# Mutating a nanobody against a Methylocapsa DUF3572 protein

An isoleucine sits on a helix of the target, the DUF3572 domain-containing protein from Methylocapsa, with its hydrocarbon side chain right next to a charged aspartate. A 120-residue nanobody (VHH) is modelled against this mixed surface. All structures here are computed, as is every verdict on whether a mutation strengthens, weakens or preserves binding; nothing is measured.

Target sequence: MENGSSPISRSKSSPLTKEAAESIAIDVLTFIGAERVRLERFMTLSGLTPEGLRAAAEESGFLAAVLDHLAADEPMLLAFAANGGHDPSIVARARERLAPTTDDR

Starting nanobody: QVQLQESGGGLVQAGGSLRLSCAASGSIFKIVKMGWYRQAPGKQRELVAAITTFDLKHYANSVKGRFTISRDNAANTVYLQMNSLKPEDTAVYYCNVKVQDRGGVINNYWGQGTQVTVSS

Predicted starting complex, target first:
């Protein structure tokens, strides 16, 4: 059975507000930052130092990048959703709301 | 068990200022997020501002430049300085605190809410 690493699919639920999507992204950042291993992986994969993280966090695309990081790690995505009482689709819904970084069209 | 004590709401004229406070007490191993949400009648609760374990601050676009979030780590207290208030800022404001326990589980706590009313 082939399940290539597909992009996060859209949910059938109502679209999130921008504020709700940002709230989800902040909670993801909190979840990643609460565990040293998760944080170290995020920093390494993003090419960030602790000093550079503050500057990166001020960029308009930062929260989308946080969601993309989680979406690329299905076990961590499922752990996040279980911890917060969310349907796992919430991450894809939040990411969609914070577009436009998915548009290669 | 964590208790949150909110204060600082009220009625203010447009253009005025208010400062909200929220103090967390109880069995606190590690606070990993402190923030403020608001809910206006007929609307969904929305994030206003948050501060994470790295002292990273995030603001909703509608409040950037007008609101400032800060915290006092020794007192486990988060503040929201709200300047240049607009009628659109009228809402119940809720403190939100996330606390990680020694087992690594993140528990979510909400304040009771404090009314902020901005008259024109």
């Amino acid at each position: 059975m082939e399940n290539g690493s597909s992009p996060i699919s859209r949910s059938k639920s109502s679209p999130l507000t921008k504020e709700a999507a940002e709230s989800i992204a902040i909670d993801v950042l909190t979840f990643i930052g609460a565990e040293r291993v998760r944080l170290e992986r995020f920093m390494t994969l993003s090419g960030l130092t602790p000093e550079g993280l503050r500057a990166a966090a001020e960029e308009s695309g930062f929260l989308a990048a946080v969601l993309d990081h989680l979406a690329a790690d299905e076990p961590m995505l499922l752990a996040f959703a279980a911890n917060g009482g969310h349907d796992p689709s919430i991450v894809a819904r939040a990411r969609e709301r914070l577009a436009p970084t998915t548009d290669d069209r | 068990q964590v208790q949150l004590q909110e204060s600082g709401g009220g009625l203010v004229q447009a253009g005025g200022s208010l400062r909200l406070s929220c103090a967390a007490s109880g069995s606190i191993f590690k606070i990993v997020k402190m923030g403020w949400y608001r809910q206006a009648p007929g609307k969904q609760r929305e994030l206003v501002a948050a501060i994470t374990t790295f002292d990273l601050k995030h603001y909703a676009n509608s409040v950037k430049g007008r609101f400032t979030i800060s915290r006092d780590n020794a007192a486990n207290t988060v503040y929201l300085q709200m300047n240049s208030l607009k009628p659109e800022d009228t809402a119940v404001y809720y403190c939100n605190v996330k606390v990680q326990d020694r087992g690594g589980v993140i528990n979510n706590y909400w304040g009771q809410g404090t009314q902020v009313t901005v008259s024109s």

Residues are numbered sequentially along each chain, without an antibody numbering scheme. At the start, the binder's CDR1 loop lies against target Ile26, Asp27 and Thr30. CDR2 extends to target Leu39, Leu53, Arg54 and Ala57, while CDR3 meets Asp27, Phe31 and Ala34. The binder's framework rests on target Glu19 and Ser23.

## L56G and G104N

Binder Leu56, in CDR2, lies against target Leu53, Arg54 and Ala57, while Gly104 in CDR3 only grazes target Glu35. Given L56G and G104N, the candidate is expected to fall far short of the running best, the starting design, in binding the target.

It has no reliable placement. Glycine strips away the leucine side chain, a plausible cause, though the asparagine may also contribute.

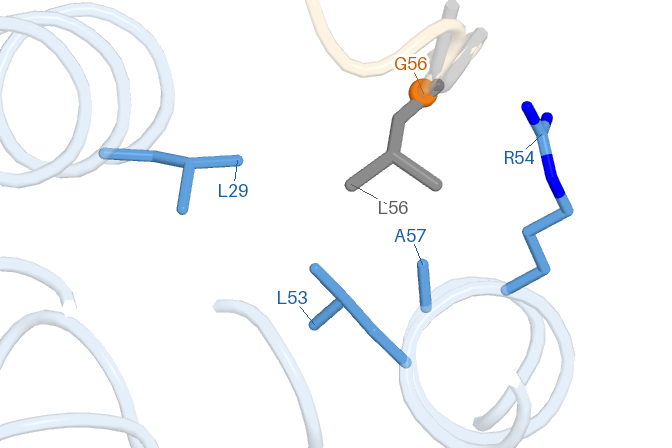
L56G laid onto the earlier pose, with the old side chain gray, the new residue orange and target Leu29, Leu53, Arg54 and Ala57 blue. These views use one predicted model apiece and draw its polar contacts as dashes; some don't hold up in repeat predictions, and the text doesn't count them.

## V32I

Binder Val32, in CDR1, rests on target Thr30. V32I is predicted to strongly disfavor binding relative to the running best.

The bound arrangement becomes uncertain. Isoleucine is only one carbon larger than valine, which suggests there is little spare room here.

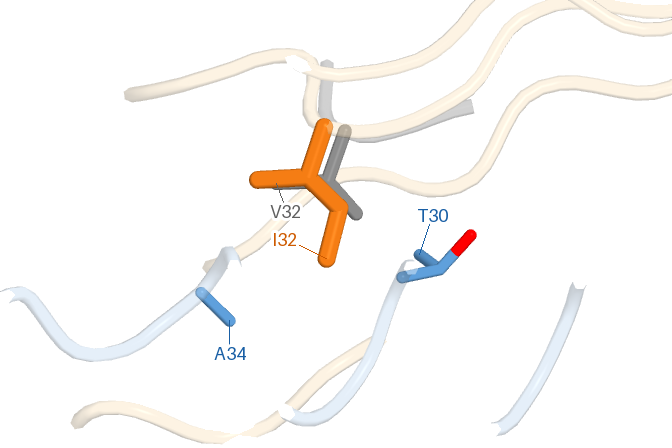
V32I beside target Thr30 and Ala34.

## F54L

Binder Phe54, in CDR2, leans on target Leu39 and Leu53, and its backbone hydrogen-bonds to target Arg54. By the model's reckoning, the F54L candidate is a much stronger binder than the running best.

Leu54 keeps the backbone bond but loses the ring's packing, so the contacts do not explain the gain. Perhaps a smaller hydrophobic side chain lets the loop settle more easily. F54L is carried forward.

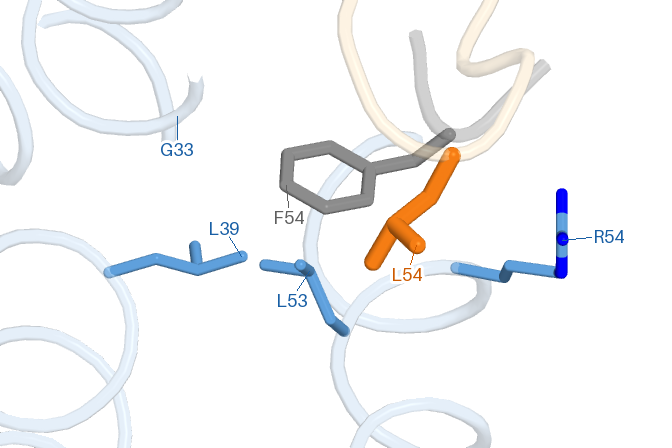
F54L among target Gly33, Leu39, Leu53 and Arg54.

## I106Y

In CDR3, binder Ile106 sits against target Phe31. The I106Y form is predicted to perform far worse against the target than the running best.

No dependable complex emerges. Tyrosine could in principle stack with phenylalanine, but its length and polar hydroxyl may suit this spot less than a compact aliphatic group does.

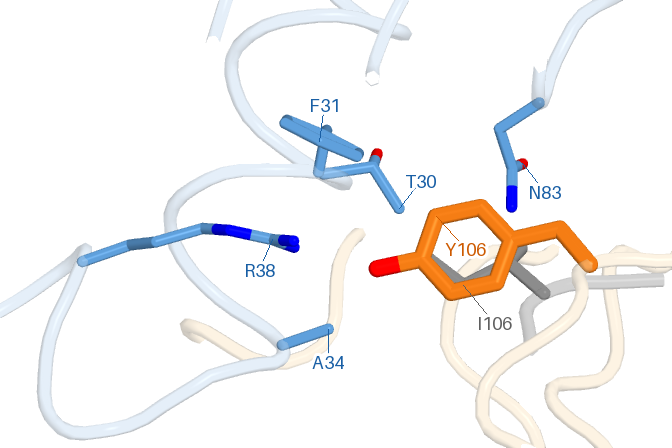
I106Y with target Thr30, Phe31, Ala34, Arg38 and Asn83.

## D55E and H58N

Both positions are in the binder's CDR2, where Asp55 brushes target Arg54 and His58 lies on target Ile26. Together, D55E and H58N yield a binder expected to grip the target far less firmly than the running best.

Its contacts cannot be assigned with confidence. Losing the histidine ring may uncover Ile26, but the effect of the longer acid cannot be separated out.

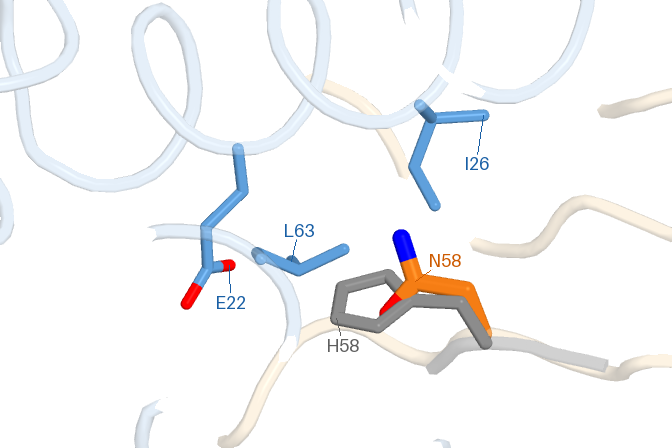
H58N laid onto the earlier pose, near target Glu22, Ile26 and Leu63.

## T52L

Binder Thr52, in CDR2, only just reaches target Ile26, Leu29 and Thr30. In the T52L candidate, the computed bond with the target is stronger than in the running best.

Leu52 now nestles against target Leu29, and the longer nonpolar side chain probably fills space that threonine leaves open. The gain comes although binder Lys33, Tyr37 and Glu46 lose their packing against target Ile26, Ser23 and Glu19, respectively. T52L joins F54L in the running best.

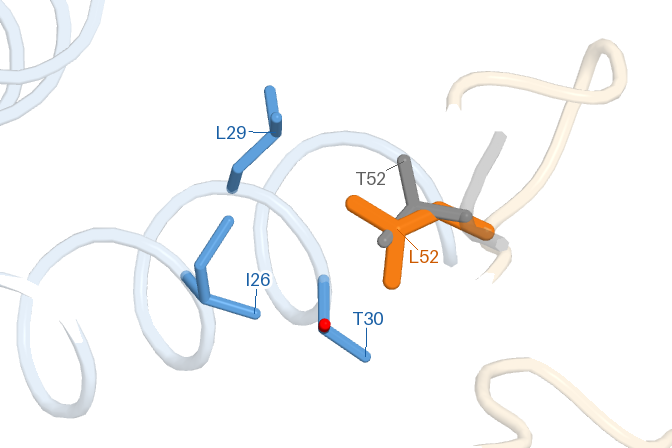
T52L facing target Ile26, Leu29 and Thr30.

## T53D

Binder Thr53, in CDR2, makes glancing contact with target Gly33. Given T53D, the candidate is expected to roughly equal the running best in binding the target.

Asp53 touches Gly33 just as lightly. Binder Lys33, Glu46 and Leu52 gain packing against target Ile26, Glu19 and Thr30, respectively, while binder Lys30 loses its hydrogen bond to the backbone of target Ala34. The position seems exposed enough to accept a charge. Thr53 stays.

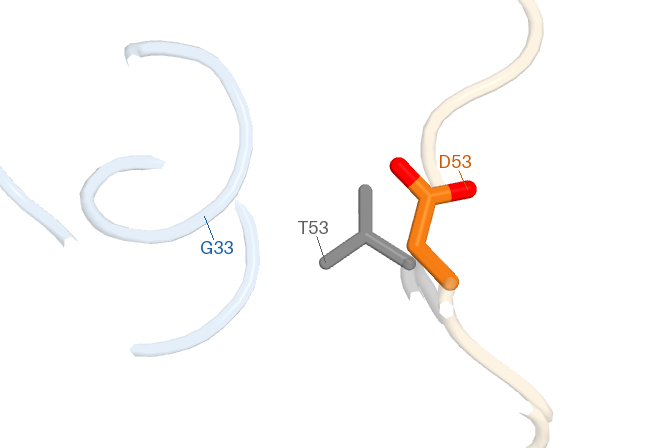
T53D next to target Gly33.

## A50W

Binder Ala50, in CDR2, lies at the edge of contact with target Ile26. A50W is predicted to weigh heavily against binding, compared with the running best.

The nanobody finds no well-defined position on the target. Any gap beside the alanine is probably too small for tryptophan's double ring.

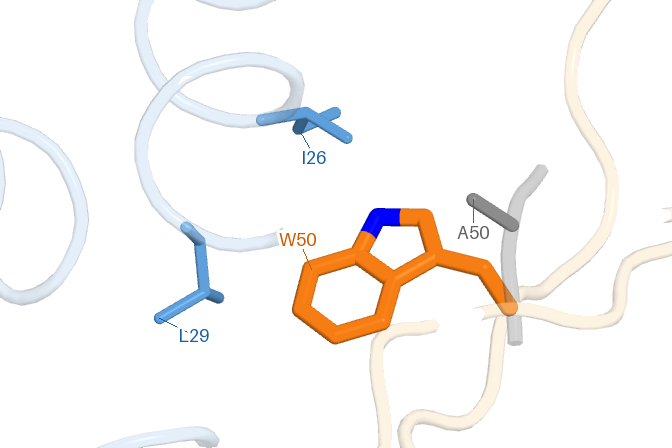
A50W beside target Ile26 and Leu29.

## H58S

Binder His58 rests on target Ile26 and here is mutated alone. By the model's reckoning, the H58S candidate is a much weaker binder than the running best.

Ser58 still meets Ile26, but binder Leu47 loses its packing against target Ser23, as does binder Ile106 against target Phe31. The ring may help set the angle of the whole nanobody in a way that a small side chain cannot.

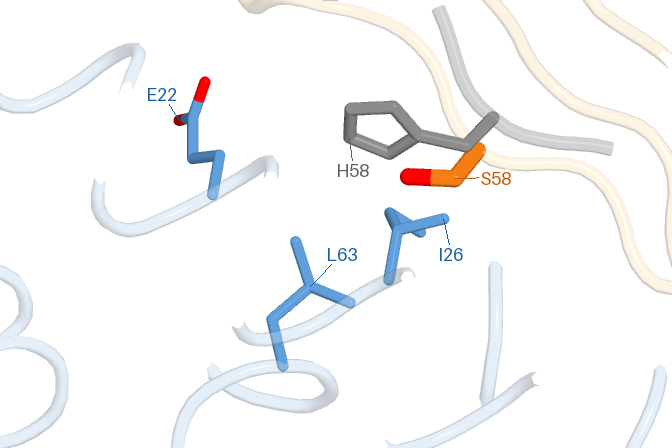
H58S with target Glu22, Ile26 and Leu63.

## D55G

Binder Asp55 has only a marginal contact with target Arg54. The D55G form is predicted to perform about on a par with the running best.

Gly55 makes no lasting target contact, and binder Glu46 regains packing against target Glu19. Despite their opposite charges, Asp55 and Arg54 apparently contribute little as a pair. The mutation is not kept.

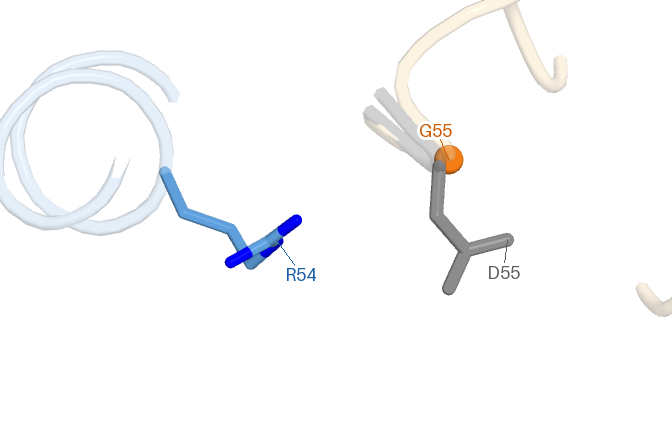
D55G near target Arg54.

## L52K and L56S

Binder Leu52 lies against target Leu29, and binder Leu56 against target Leu53 and Arg54. L52K with L56S yields a binder modelled to grip the target much less firmly than the running best.

No trustworthy pose results. A charge and a small hydroxyl probably make poor partners for the target's leucines, though the share of each mutation is unknown.

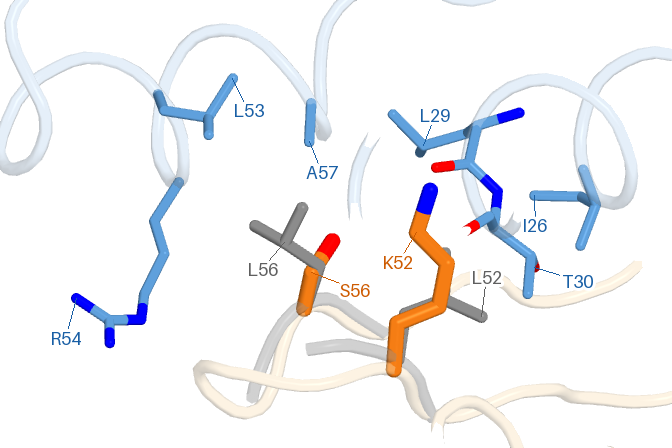
L52K and L56S laid onto the earlier pose, with target Ile26, Leu29, Thr30, Leu53, Arg54 and Ala57.

## L56E and K98H

Binder Leu56 presses on target Leu53 and Arg54, while Lys98 in CDR3 at this stage only skims target Asp27 and Thr30. With L56E and K98H, the predicted bond with the target is weaker than in the running best.

Glu56 scarcely reaches target Leu53 and Ala57, whereas His98 settles on Thr30. Lost hydrophobic packing may outweigh that new contact, and removing a positive charge near Asp27 could also matter.

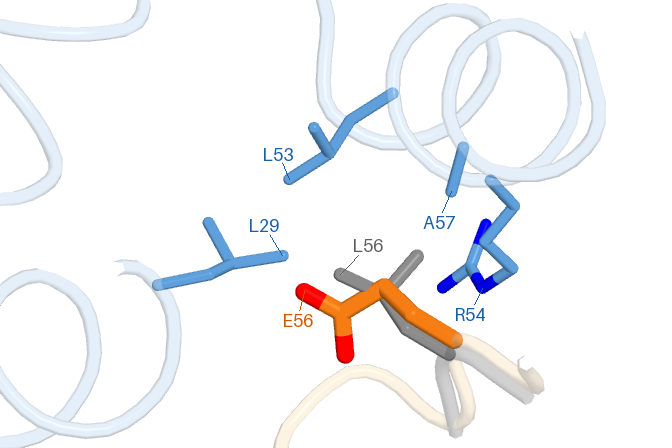
L56E among target Leu29, Leu53, Arg54 and Ala57.

## A50R and D55E

Binder Ala50 and Asp55 lightly touch target Ile26 and Arg54, respectively. Given A50R and D55E, the candidate is expected to bind far more weakly than the running best.

Its placement is unresolved. Crowding at position 50 would fit both arginine here and tryptophan earlier, but D55E is not tested alone and may add to the loss.

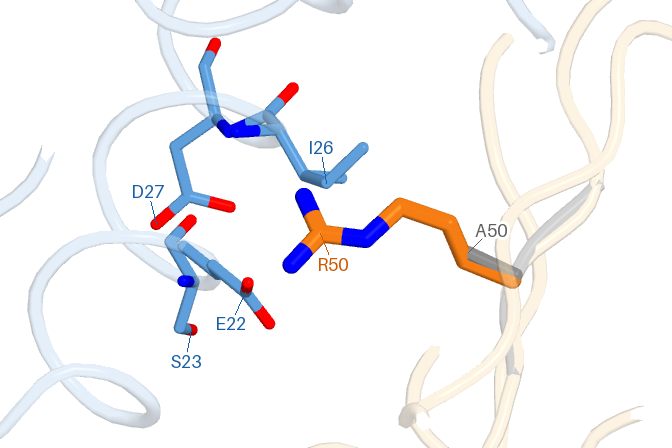
A50R laid onto the earlier pose, by target Glu22, Ser23, Ile26 and Asp27.

## K33E and I106V

Binder Lys33, in CDR1, forms a salt bridge with target Asp27, and binder Ile106 contacts target Phe31. The combination of K33E and I106V is computed to disfavor binding sharply relative to the running best.

The complex is too uncertain to show new contacts. Glutamate would face a like charge in Asp27, and valine offers Phe31 less surface, so either could be responsible.

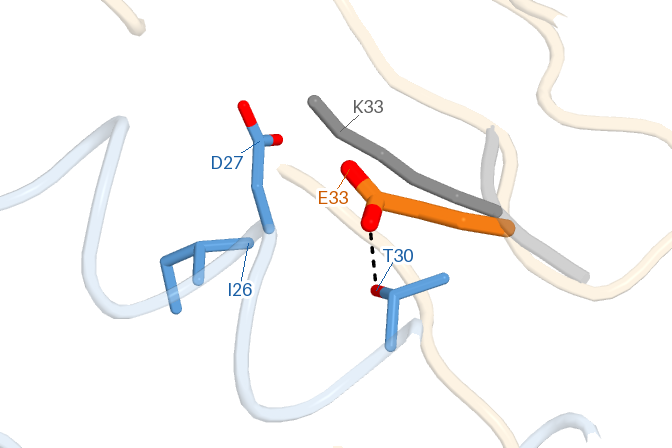
K33E with target Ile26, Asp27 and Thr30.

## H58R

The ring of binder His58 sits against target Ile26. By the model's reckoning, the H58R candidate is a far weaker binder than the running best.

Arg58 keeps Ile26, reaches target Leu63 and hydrogen-bonds to the backbone of target Ala57 and Glu59. Binder Lys33, Glu46 and Leu52 also gain packing, while binder Leu47 loses its hold on target Ser23. These contacts do not account for the drop. Confining a flexible, charged side chain beside nonpolar residues may cost more than the new bonds return.

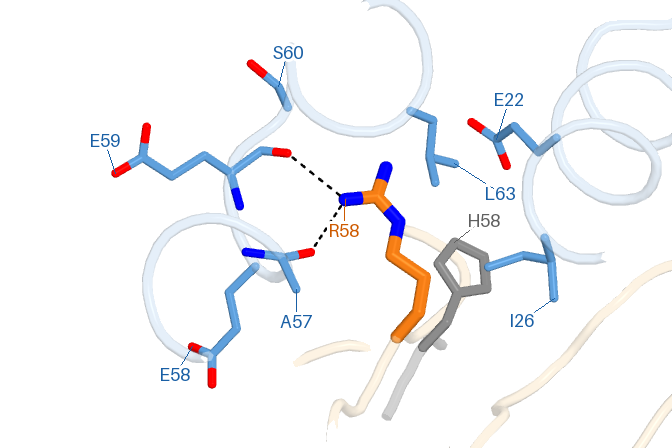
H58R with target Glu22, Ile26, Ala57, Glu59 and Leu63.

## L52E and L56S

Binder Leu52 covers target Leu29, while binder Leu56 meets target Leu53 and Arg54. The form carrying L52E and L56S is predicted to perform far worse than the running best.

It adopts no convincing pose. Alongside L56S, either charge at position 52 fares badly, which suggests lost hydrophobic contact, although the shared serine alone could explain both results.

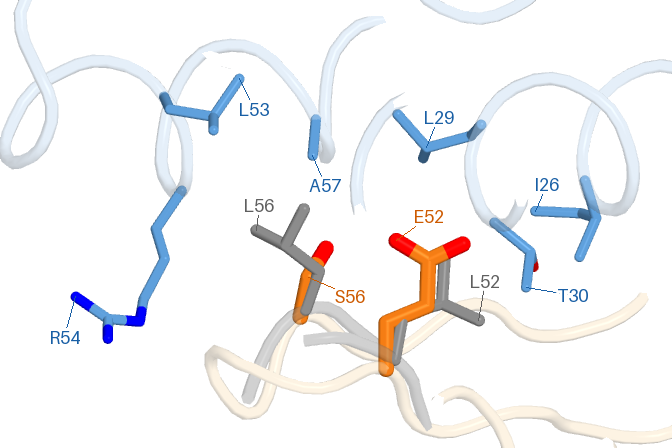
L52E and L56S laid onto the earlier pose, with target Ile26, Leu29, Thr30, Leu53, Arg54 and Ala57.

## K33A and H58Y

Binder Lys33 is salt-bridged to target Asp27, and binder His58 lies on target Ile26. K33A with H58Y yields a binder expected to grip the target much more firmly than the running best.

Ala33 gives up the salt bridge and tucks against target Thr30, while Tyr58 spans target Ile26, Phe62 and Leu63. Binder Gln44, Glu46 and Ala50 gain packing against target Thr17, Glu19 and Ile26, respectively. Target Ser23 loses its hydrogen bond with binder Tyr37 and its packing with binder Leu47.

A larger aromatic ring plausibly suits this hydrophobic patch better than serine, asparagine or arginine, and alanine may allow a closer approach. Neither mutation is isolated, so the gain belongs to the pair. Both are carried forward.

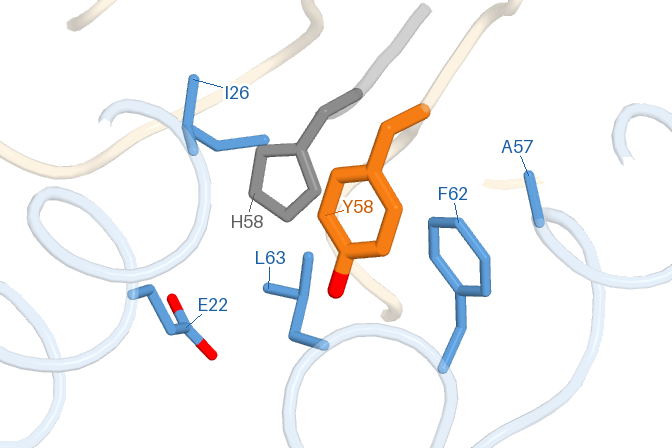
H58Y among target Glu22, Ile26, Ala57, Phe62 and Leu63.

## K33A, T52L, F54L and H58Y together

The best design overall carries these four mutations. It is predicted to bind far better than the starting nanobody, and its interface is modelled with confidence.

Final nanobody: QVQLQESGGGLVQAGGSLRLSCAASGSIFKIVAMGWYRQAPGKQRELVAAILTLDLKYYANSVKGRFTISRDNAANTVYLQMNSLKPEDTAVYYCNVKVQDRGGVINNYWGQGTQVTVSS

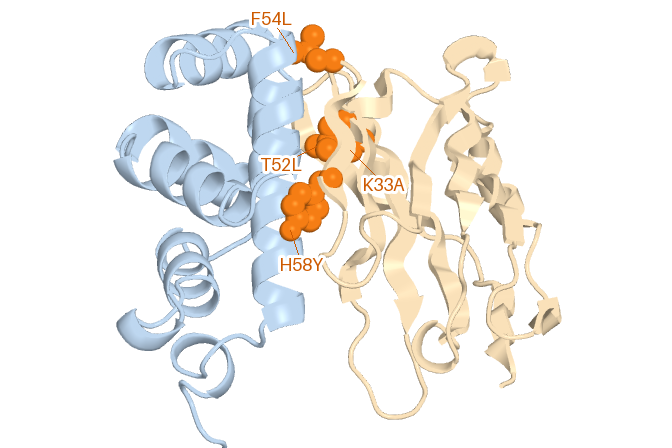
The whole final complex, with the target pale blue, the binder pale orange and the side chains changed by K33A, T52L, F54L and H58Y as orange spheres.

The predictions favor a hydrophobic CDR2 whose side chains are sized to the target's helices. In the final complex, binder Leu52 lies on target Leu29 and Thr30, and binder Leu56 on target Leu29, Leu53, Arg54 and Ala57. Binder Leu54 now reaches target Leu39, Met43 and Pro50 while keeping its backbone bond to Arg54. An aromatic ring is favored at binder position 58, over target Ile26, with tyrosine faring best in combination with Ala33.

Around this core, the predictions favor keeping binder Ala50 small against target Ile26, and binder Val32 and Ile106 compact and aliphatic against target Thr30 and Phe31. Polar contacts complete the modelled interface, including a salt bridge from binder Lys98 to target Asp27 and hydrogen bonds from CDR3 to target Glu35 and Asn83, though their separate worth is untested. Binder positions 53 and 55 accept aspartate and glycine, respectively, with little predicted change.

The predictions argue against added bulk at binder positions 32, 50 and 106, and against serine or arginine at 58. On the evidence of paired mutations only, they also discourage a charge at 52, glycine or a polar residue at 56, and an acid at 33 facing target Asp27. Well-fitted nonpolar side chains appear to do more for predicted binding here than extra hydrogen bonds or charge pairs.